The target was a periplasmic protein from Shewanella.

Target sequence: MIKKHILLALIVAYSSQSYATIINAETFKNLDYKSAVTTAHTLYKNNEGIMIKVLPDRIVATFSDGNSSSVAIPKDQFFLSIAPYINSSHPCTNHVLTGCTGEIINQTMKVVMIDTDTGETLIDKKMTTQRDGFIDFWVPKDKNLAFNIYYEAKDGSKRVAREVLSTFNNDRTCITTMKLIES

Starting binder sequence: DEEKRDRLESLYDMLQYMLQQYANGDAPQMFSSSDDDDDDDDAGYAAFFRVFFRVLQKFMEVLAQ

The predicted pose of the binder on its target:
Amino acid sequence: MIKKHILLALIVAYSSQSYATIINAETFKNLDYKSAVTTAHTLYKNNEGIMIKVLPDRIVATFSDGNSSSVAIPKDQFFLSIAPYINSSHPCTNHVLTGCTGEIINQTMKVVMIDTDTGETLIDKKMTTQRDGFIDFWVPKDKNLAFNIYYEAKDGSKRVAREVLSTFNNDRTCITTMKLIES
Amino acid sequence: DEEKRDRLESLYDMLQYMLQQYANGDAPQMFSSSDDDDDDDDAGYAAFFRVFFRVLQKFMEVLAQ
């Protein structure tokens, strides 16, 4: 009877250790670029001084001990994170996945994205703002992309935000300029 | 000493980012998982400054090496 309880406790302890993932400079640099983003989202408001910043060409993690590492983004892709707003926003250029916040949390919006060179619609679907108030996009590099974001606010008003966003080497990965204006 | 310079730059960049969040009024939510902002702003600021001064202390440590 006592041996049975010890065996059960060992199985539980072993299983708990198997699910733990340590995030440090060594483990972060081994993630693929999409996994780096999803890992960073788990650290939003759940870390002790980890900054995960998205640049046009890479994702950089900085730790409170001063160590850092990065994961490259494929040369044909660009990360955009957009926080549509009604009342207020804060300026940002390089998106910090672990700290940037937007006004409108967990709300569904219709997103239409058009390649301005070809006229092709690349996105036409409903997407939901995350708990950080952003919607994330993996889009083609070196493009001018017309974004139209449609939102029905809780007061019943229908709103749209429109902006042409560019995805070149010096462009923003964090977009807080898209104001939802009553249409 | 490239490694020392890189560590100082990383710590400085983190301190700058945290100060930007403070200036934006976002500091109390930065390290707090609570959605009830009305009752815990003091706790959120305490957590923010605990991390901020830990990072600052590390910066000063590396600088003195």

All structures and binding outcomes described here came from computational prediction, and none was measured in an experiment.

## Round 1: Asp41 to Arg

Swapping the binder's Asp41 to Arg was predicted to make binding much weaker. This position in helix 3 had no steady contact with the target as either residue. Elsewhere, the binder's Tyr17 lost its hydrogen bond to the backbone of target Cys100. Reversing a charge may have disturbed the binder indirectly, but the contacts did not explain so large a drop. The starting sequence remained the best design so far.

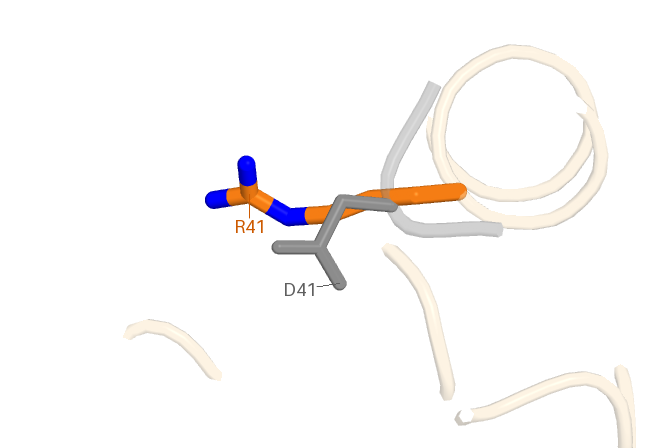
Asp41 to Arg, with the old side chain gray and the new one orange; target residues, blue in these close-ups, are too distant to appear here. Each close-up shows one of several predicted models, with close polar atoms joined by dashes; the text counts only contacts that most of the models share.

## Round 2: Val55 to Tyr

Predicted affinity with Val55 to Tyr was badly compromised. In helix 3, the small valine had rested against target Ser64, whereas with tyrosine the binder could not be placed on the target with any confidence. The large ring may have been too bulky for this spot, though that uncertain structure could not confirm a clash. Val55 stayed.

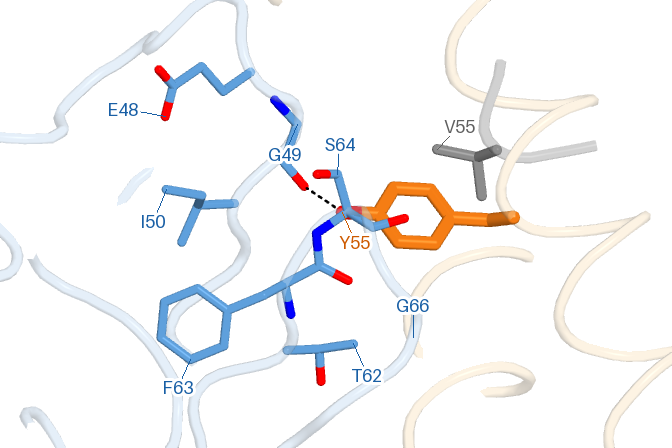
Val55 to Tyr, shown with target Glu48, Gly49, Ile50, Thr62, Phe63, Ser64 and Gly66.

## Round 3: Met14 to Tyr

The modeled complex suggested that Met14 to Tyr tightened binding relative to the best design so far. From helix 1, methionine had lain across target Gly49, Ile50, Met51, Thr62, Phe63 and Ser64. Tyrosine kept all of these except Ile50 and added a hydrogen bond to the backbone of Gly49. It probably suited the patch because its ring could cover the surface while its hydroxyl offered a polar group that methionine lacked.

The binder also shifted. Its Met30 gained contact with target Gly49, and its Phe31 with target Glu48 and Ser64. Meanwhile, binder Arg7 lost its hydrogen bond to the target's Asp65 backbone, and binder Tyr17 lost contact with target Gly99 and Cys100. The benefit may therefore have involved the whole rearrangement. Tyr14 was carried forward in the new best design so far.

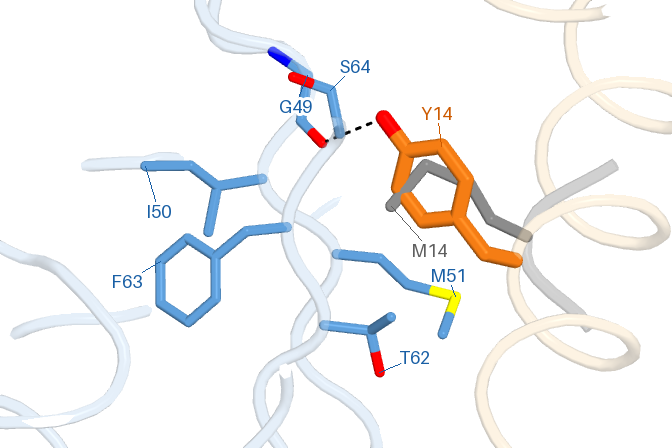
Met14 to Tyr, shown with target Gly49, Ile50, Met51, Thr62, Phe63 and Ser64.

## Round 4: Ser34 to Asn

With Ser34 to Asn applied, predicted binding was roughly maintained. Both side chains only grazed target Asn47 from the binder's loop. Exchanging one small polar residue for another at the rim apparently mattered little, and the swap was not kept.

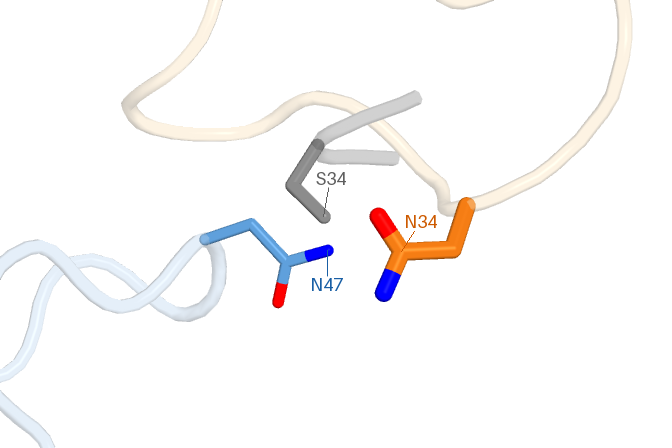
Ser34 to Asn near target Asn47, with the old binder laid onto the new pose.

## Round 5: Asp26 to Asn

Changing Asp26 to Asn was expected to weaken binding. The aspartate in helix 2 had formed a salt bridge with target Lys45, which asparagine only brushed. These binder residues are nearly the same size, but asparagine is neutral, so lost attraction to the positive lysine was the likely cause. Asp26 was retained.

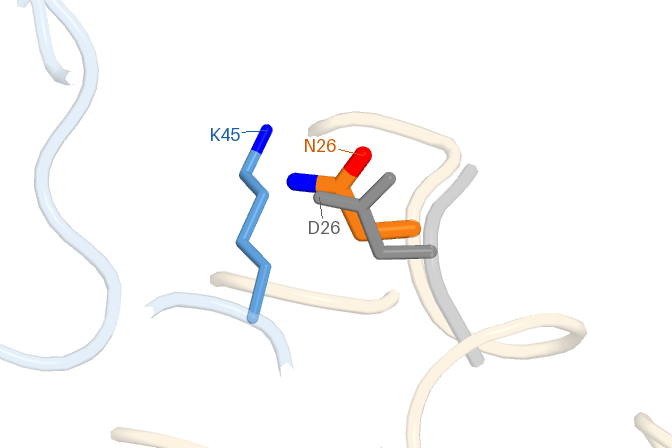
Asp26 to Asn, shown with target Lys45.

## Round 6: Tyr17 to Glu

For Tyr17 to Glu, computed affinity was severely compromised. In helix 1, tyrosine had packed against target Met51 and Val96 and hydrogen-bonded to target Thr98. Glutamate still touched Met51 and Val96, but traded the Thr98 bond for a salt bridge with target Lys53.

The binder moved as well. Its Asn24 met target His90 and its Lys58 met target Asp65, while the Met30 and Phe31 contacts gained in round 3 disappeared. A new salt bridge apparently could not make up for losing the ring and the arrangement that went with it. Tyr17 stayed.

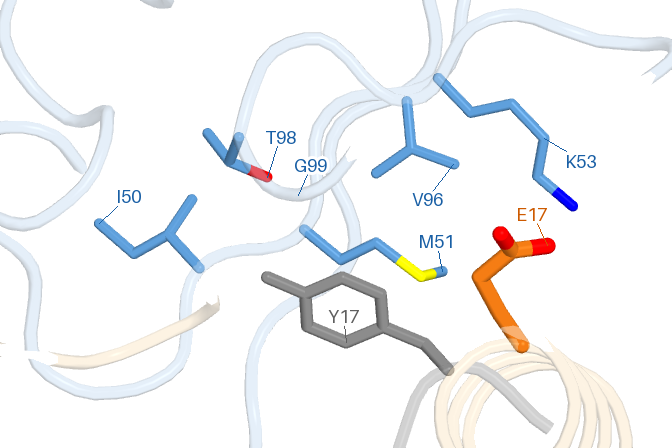
Tyr17 to Glu, shown with target Ile50, Met51, Lys53, Val96, Thr98 and Gly99.

## Round 7: Tyr17 to Thr

The model suggested that Tyr17 to Thr greatly loosened binding compared with the best design so far. Threonine kept contact with target Met51 and hydrogen-bonded to target Lys53, but no longer reached Val96 or Thr98. The binder shifted again and gave up the same Met30 and Phe31 contacts. Its Arg7 bonded to the target's Asp65 backbone and its Asn24 engaged target His90 and Pro91, evidently without compensating. Since threonine is neutral, glutamate's charge was unlikely to be the whole explanation for round 6. The swap was dropped.

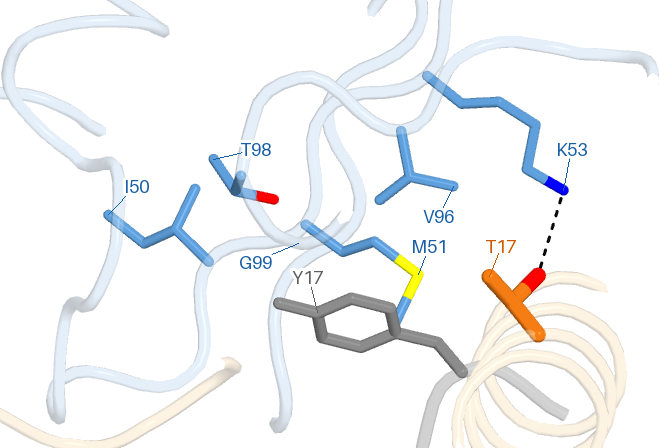
Tyr17 to Thr, shown with target Ile50, Met51, Lys53, Val96, Thr98 and Gly99.

## Round 8: Tyr17 to Ala

With Tyr17 to Ala in place, binding was predicted to be sharply reduced. A methyl group replaced the side chain that had spanned target Met51, Val96 and Thr98, and no reliable bound arrangement emerged. Together, the charged, polar and small nonpolar replacements suggested that this site needed tyrosine's reach and broad surface. Its ring and hydroxyl were never tested separately. Tyr17 was kept.

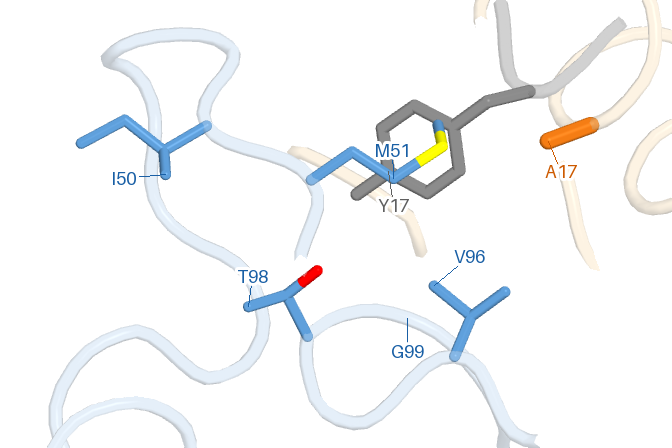
Tyr17 to Ala, shown with target Ile50, Met51, Val96, Thr98 and Gly99.

## Round 9: Met30 to Leu

Swapping Met30 to Leu was expected to make binding weaker. Both residues sat against target Gly49 from helix 2, and the leucine version also showed a hydrogen bond between its backbone and that of Gly49. The contacts therefore did not account for the decline. Possibly the flexible, unbranched methionine fitted this surface more comfortably. Met30 remained.

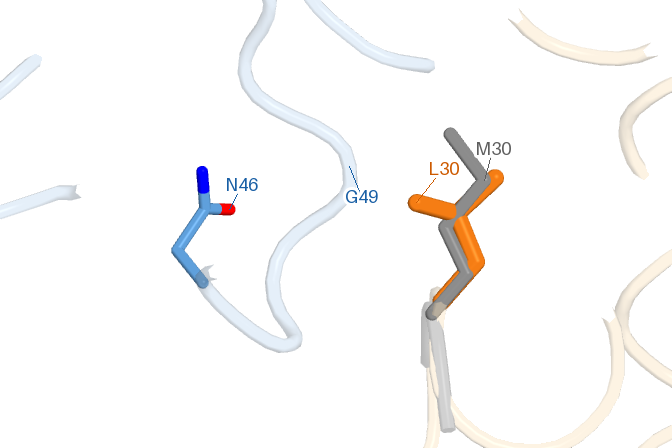
Met30 to Leu, shown with target Asn46 and Gly49.

## Round 10: Tyr14 to Glu

Modeled affinity after Tyr14 to Glu was heavily compromised. Tyrosine had bonded to the target's Gly49 backbone and covered the patch around target Met51 and Phe63, but with glutamate the binder's position became uncertain. Methionine and tyrosine had both supplied substantial nonpolar surface here, so a charged carboxylate, which is costly to bury, was probably a poor match. Tyr14 stayed.

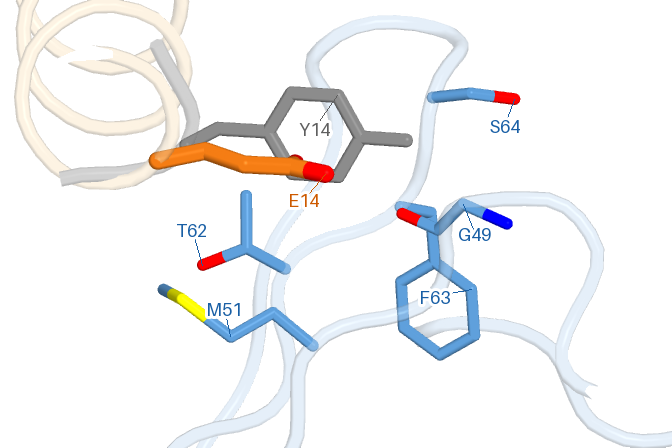
Tyr14 to Glu, shown with target Gly49, Met51, Thr62, Phe63 and Ser64.

## Round 11: Ser10 to Asn

The predicted complex suggested that Ser10 to Asn tightened binding over the best design so far. The serine in helix 1 had already hydrogen-bonded to Ser68, on a strand of the target. Asparagine preserved that bond and also packed against Ser68. Its somewhat larger side chain presumably filled the space better while remaining polar. Asn10 joined Tyr14 in the new best design so far.

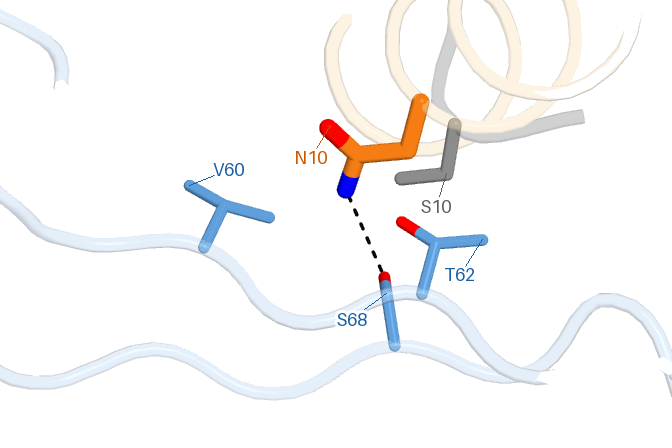
Ser10 to Asn, shown with target Val60, Thr62 and Ser68.

## Round 12: Asp26 to Glu

With Asp26 to Glu applied, binding was expected to hold about steady. In the design carrying Asn10, aspartate made only glancing contact with target Lys45. The longer glutamate formed a salt bridge with it, and binder Tyr17 regained contact with target Gly99. Alongside round 5, this suggested that keeping a negative charge mattered more than forming a particular salt bridge. The swap was not adopted.

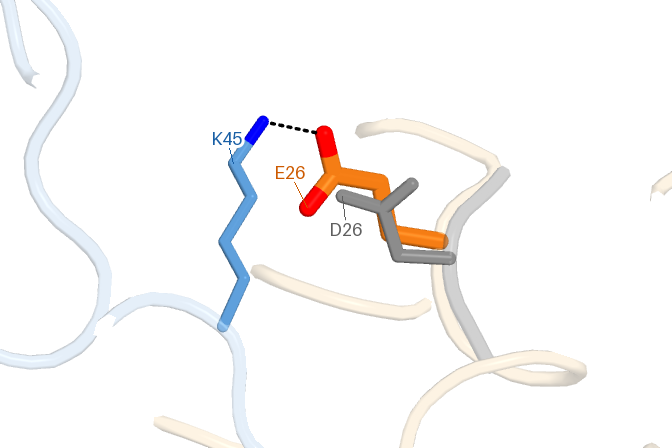
Asp26 to Glu, shown with target Lys45.

## Round 13: Ser33 to Pro

Introducing Ser33 to Pro was predicted to make little difference to binding. Serine had no lasting contact with the target, and proline only skimmed target Asn47. Proline restricts the backbone, but this peripheral loop position seemed to tolerate that without benefiting. Ser33 stayed.

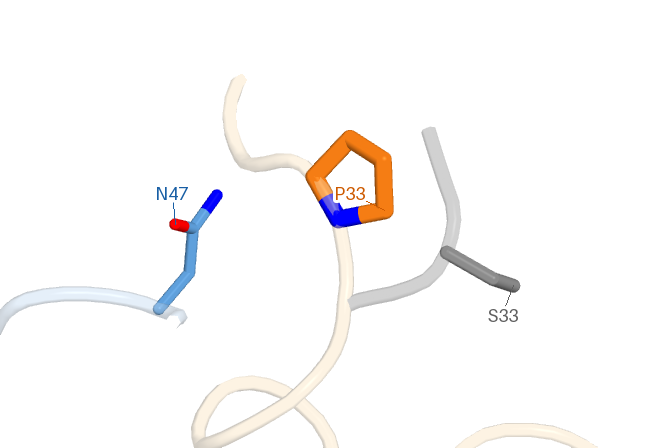
Ser33 to Pro near target Asn47, with the old binder laid onto the new pose.

## Round 14: Val55 to Asn

Computed affinity with Val55 to Asn was essentially unaltered. Valine by then only lightly touched target Ser64 and Gly66, whereas asparagine hydrogen-bonded to the backbone of both. However, hydrogen bonds were lost between binder Asn10 and target Ser68, and between binder Lys58 and target Asn67. The gains and losses may have canceled. Considering round 2 as well, size seemed to matter more than polarity at this position. Val55 was retained.

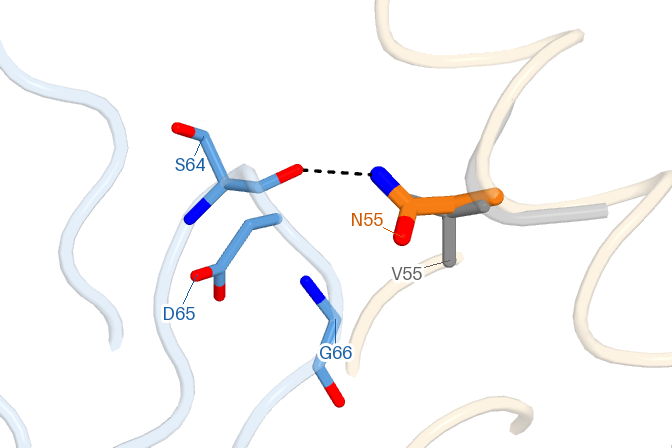
Val55 to Asn, shown with target Ser64, Asp65 and Gly66.

## Round 15: Ala47 to Glu

The modeled complex suggested that Ala47 to Glu left binding about the same as in the best design so far. Neither residue made steady contact with the target from helix 3, so the added charge presumably had little to act on. The swap was not carried forward.

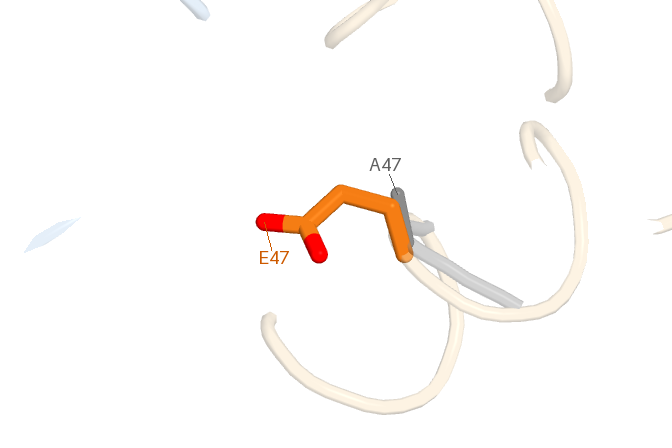
Ala47 to Glu, with no target residue close enough to be drawn.

## The final design

The best design overall came from round 11 and carried Met14 to Tyr and Ser10 to Asn. It was predicted to bind far better than the starting design, and its interface was modeled with confidence.

Final binder sequence: DEEKRDRLENLYDYLQYMLQQYANGDAPQMFSSSDDDDDDDDAGYAAFFRVFFRVLQKFMEVLAQ

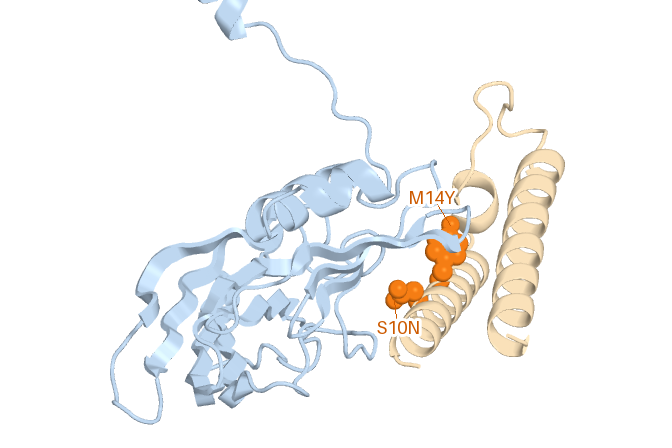
The final complex, with the target pale blue, the binder pale orange and the side chains that differ from the start as orange spheres.

## What this target wanted from a binder

The predictions favored an interface built around two tyrosines in binder helix 1. Tyr14 covered target Gly49, Met51 and Thr62 through Ser64 while bonding to the Gly49 backbone. Tyr17 lay against target Met51 and Val96 and bonded to Thr98. Nearby, asparagine was preferred to serine at binder position 10, where it both packed against and bonded to target Ser68.

In helix 2, the predictions favored methionine at position 30, against target Gly49, and an acidic residue at position 26, near target Lys45. In helix 3, position 55 accepted a compact side chain, either valine or asparagine.

Other binder residues supported the final interface but were never varied. Leu11 touched target Gly66, Asp13 paired with target Lys53, and Phe31 lay against target Glu48, Gly49 and Ser64. Val51, Arg54 and Lys58 engaged the target's stretch from Ser64 to Asn67.

The predictions argued against glutamate at binder position 14, smaller or charged replacements for Tyr17, leucine at 30, neutralizing Asp26 and a bulky ring at 55. Arginine at 41 was also strongly disfavored despite having no steady target contact, while the swaps at 33, 34 and 47 offered no gain. An added hydrogen bond or salt bridge did not by itself improve predicted binding; the favored swaps added interactions while preserving most of what the old side chain had done.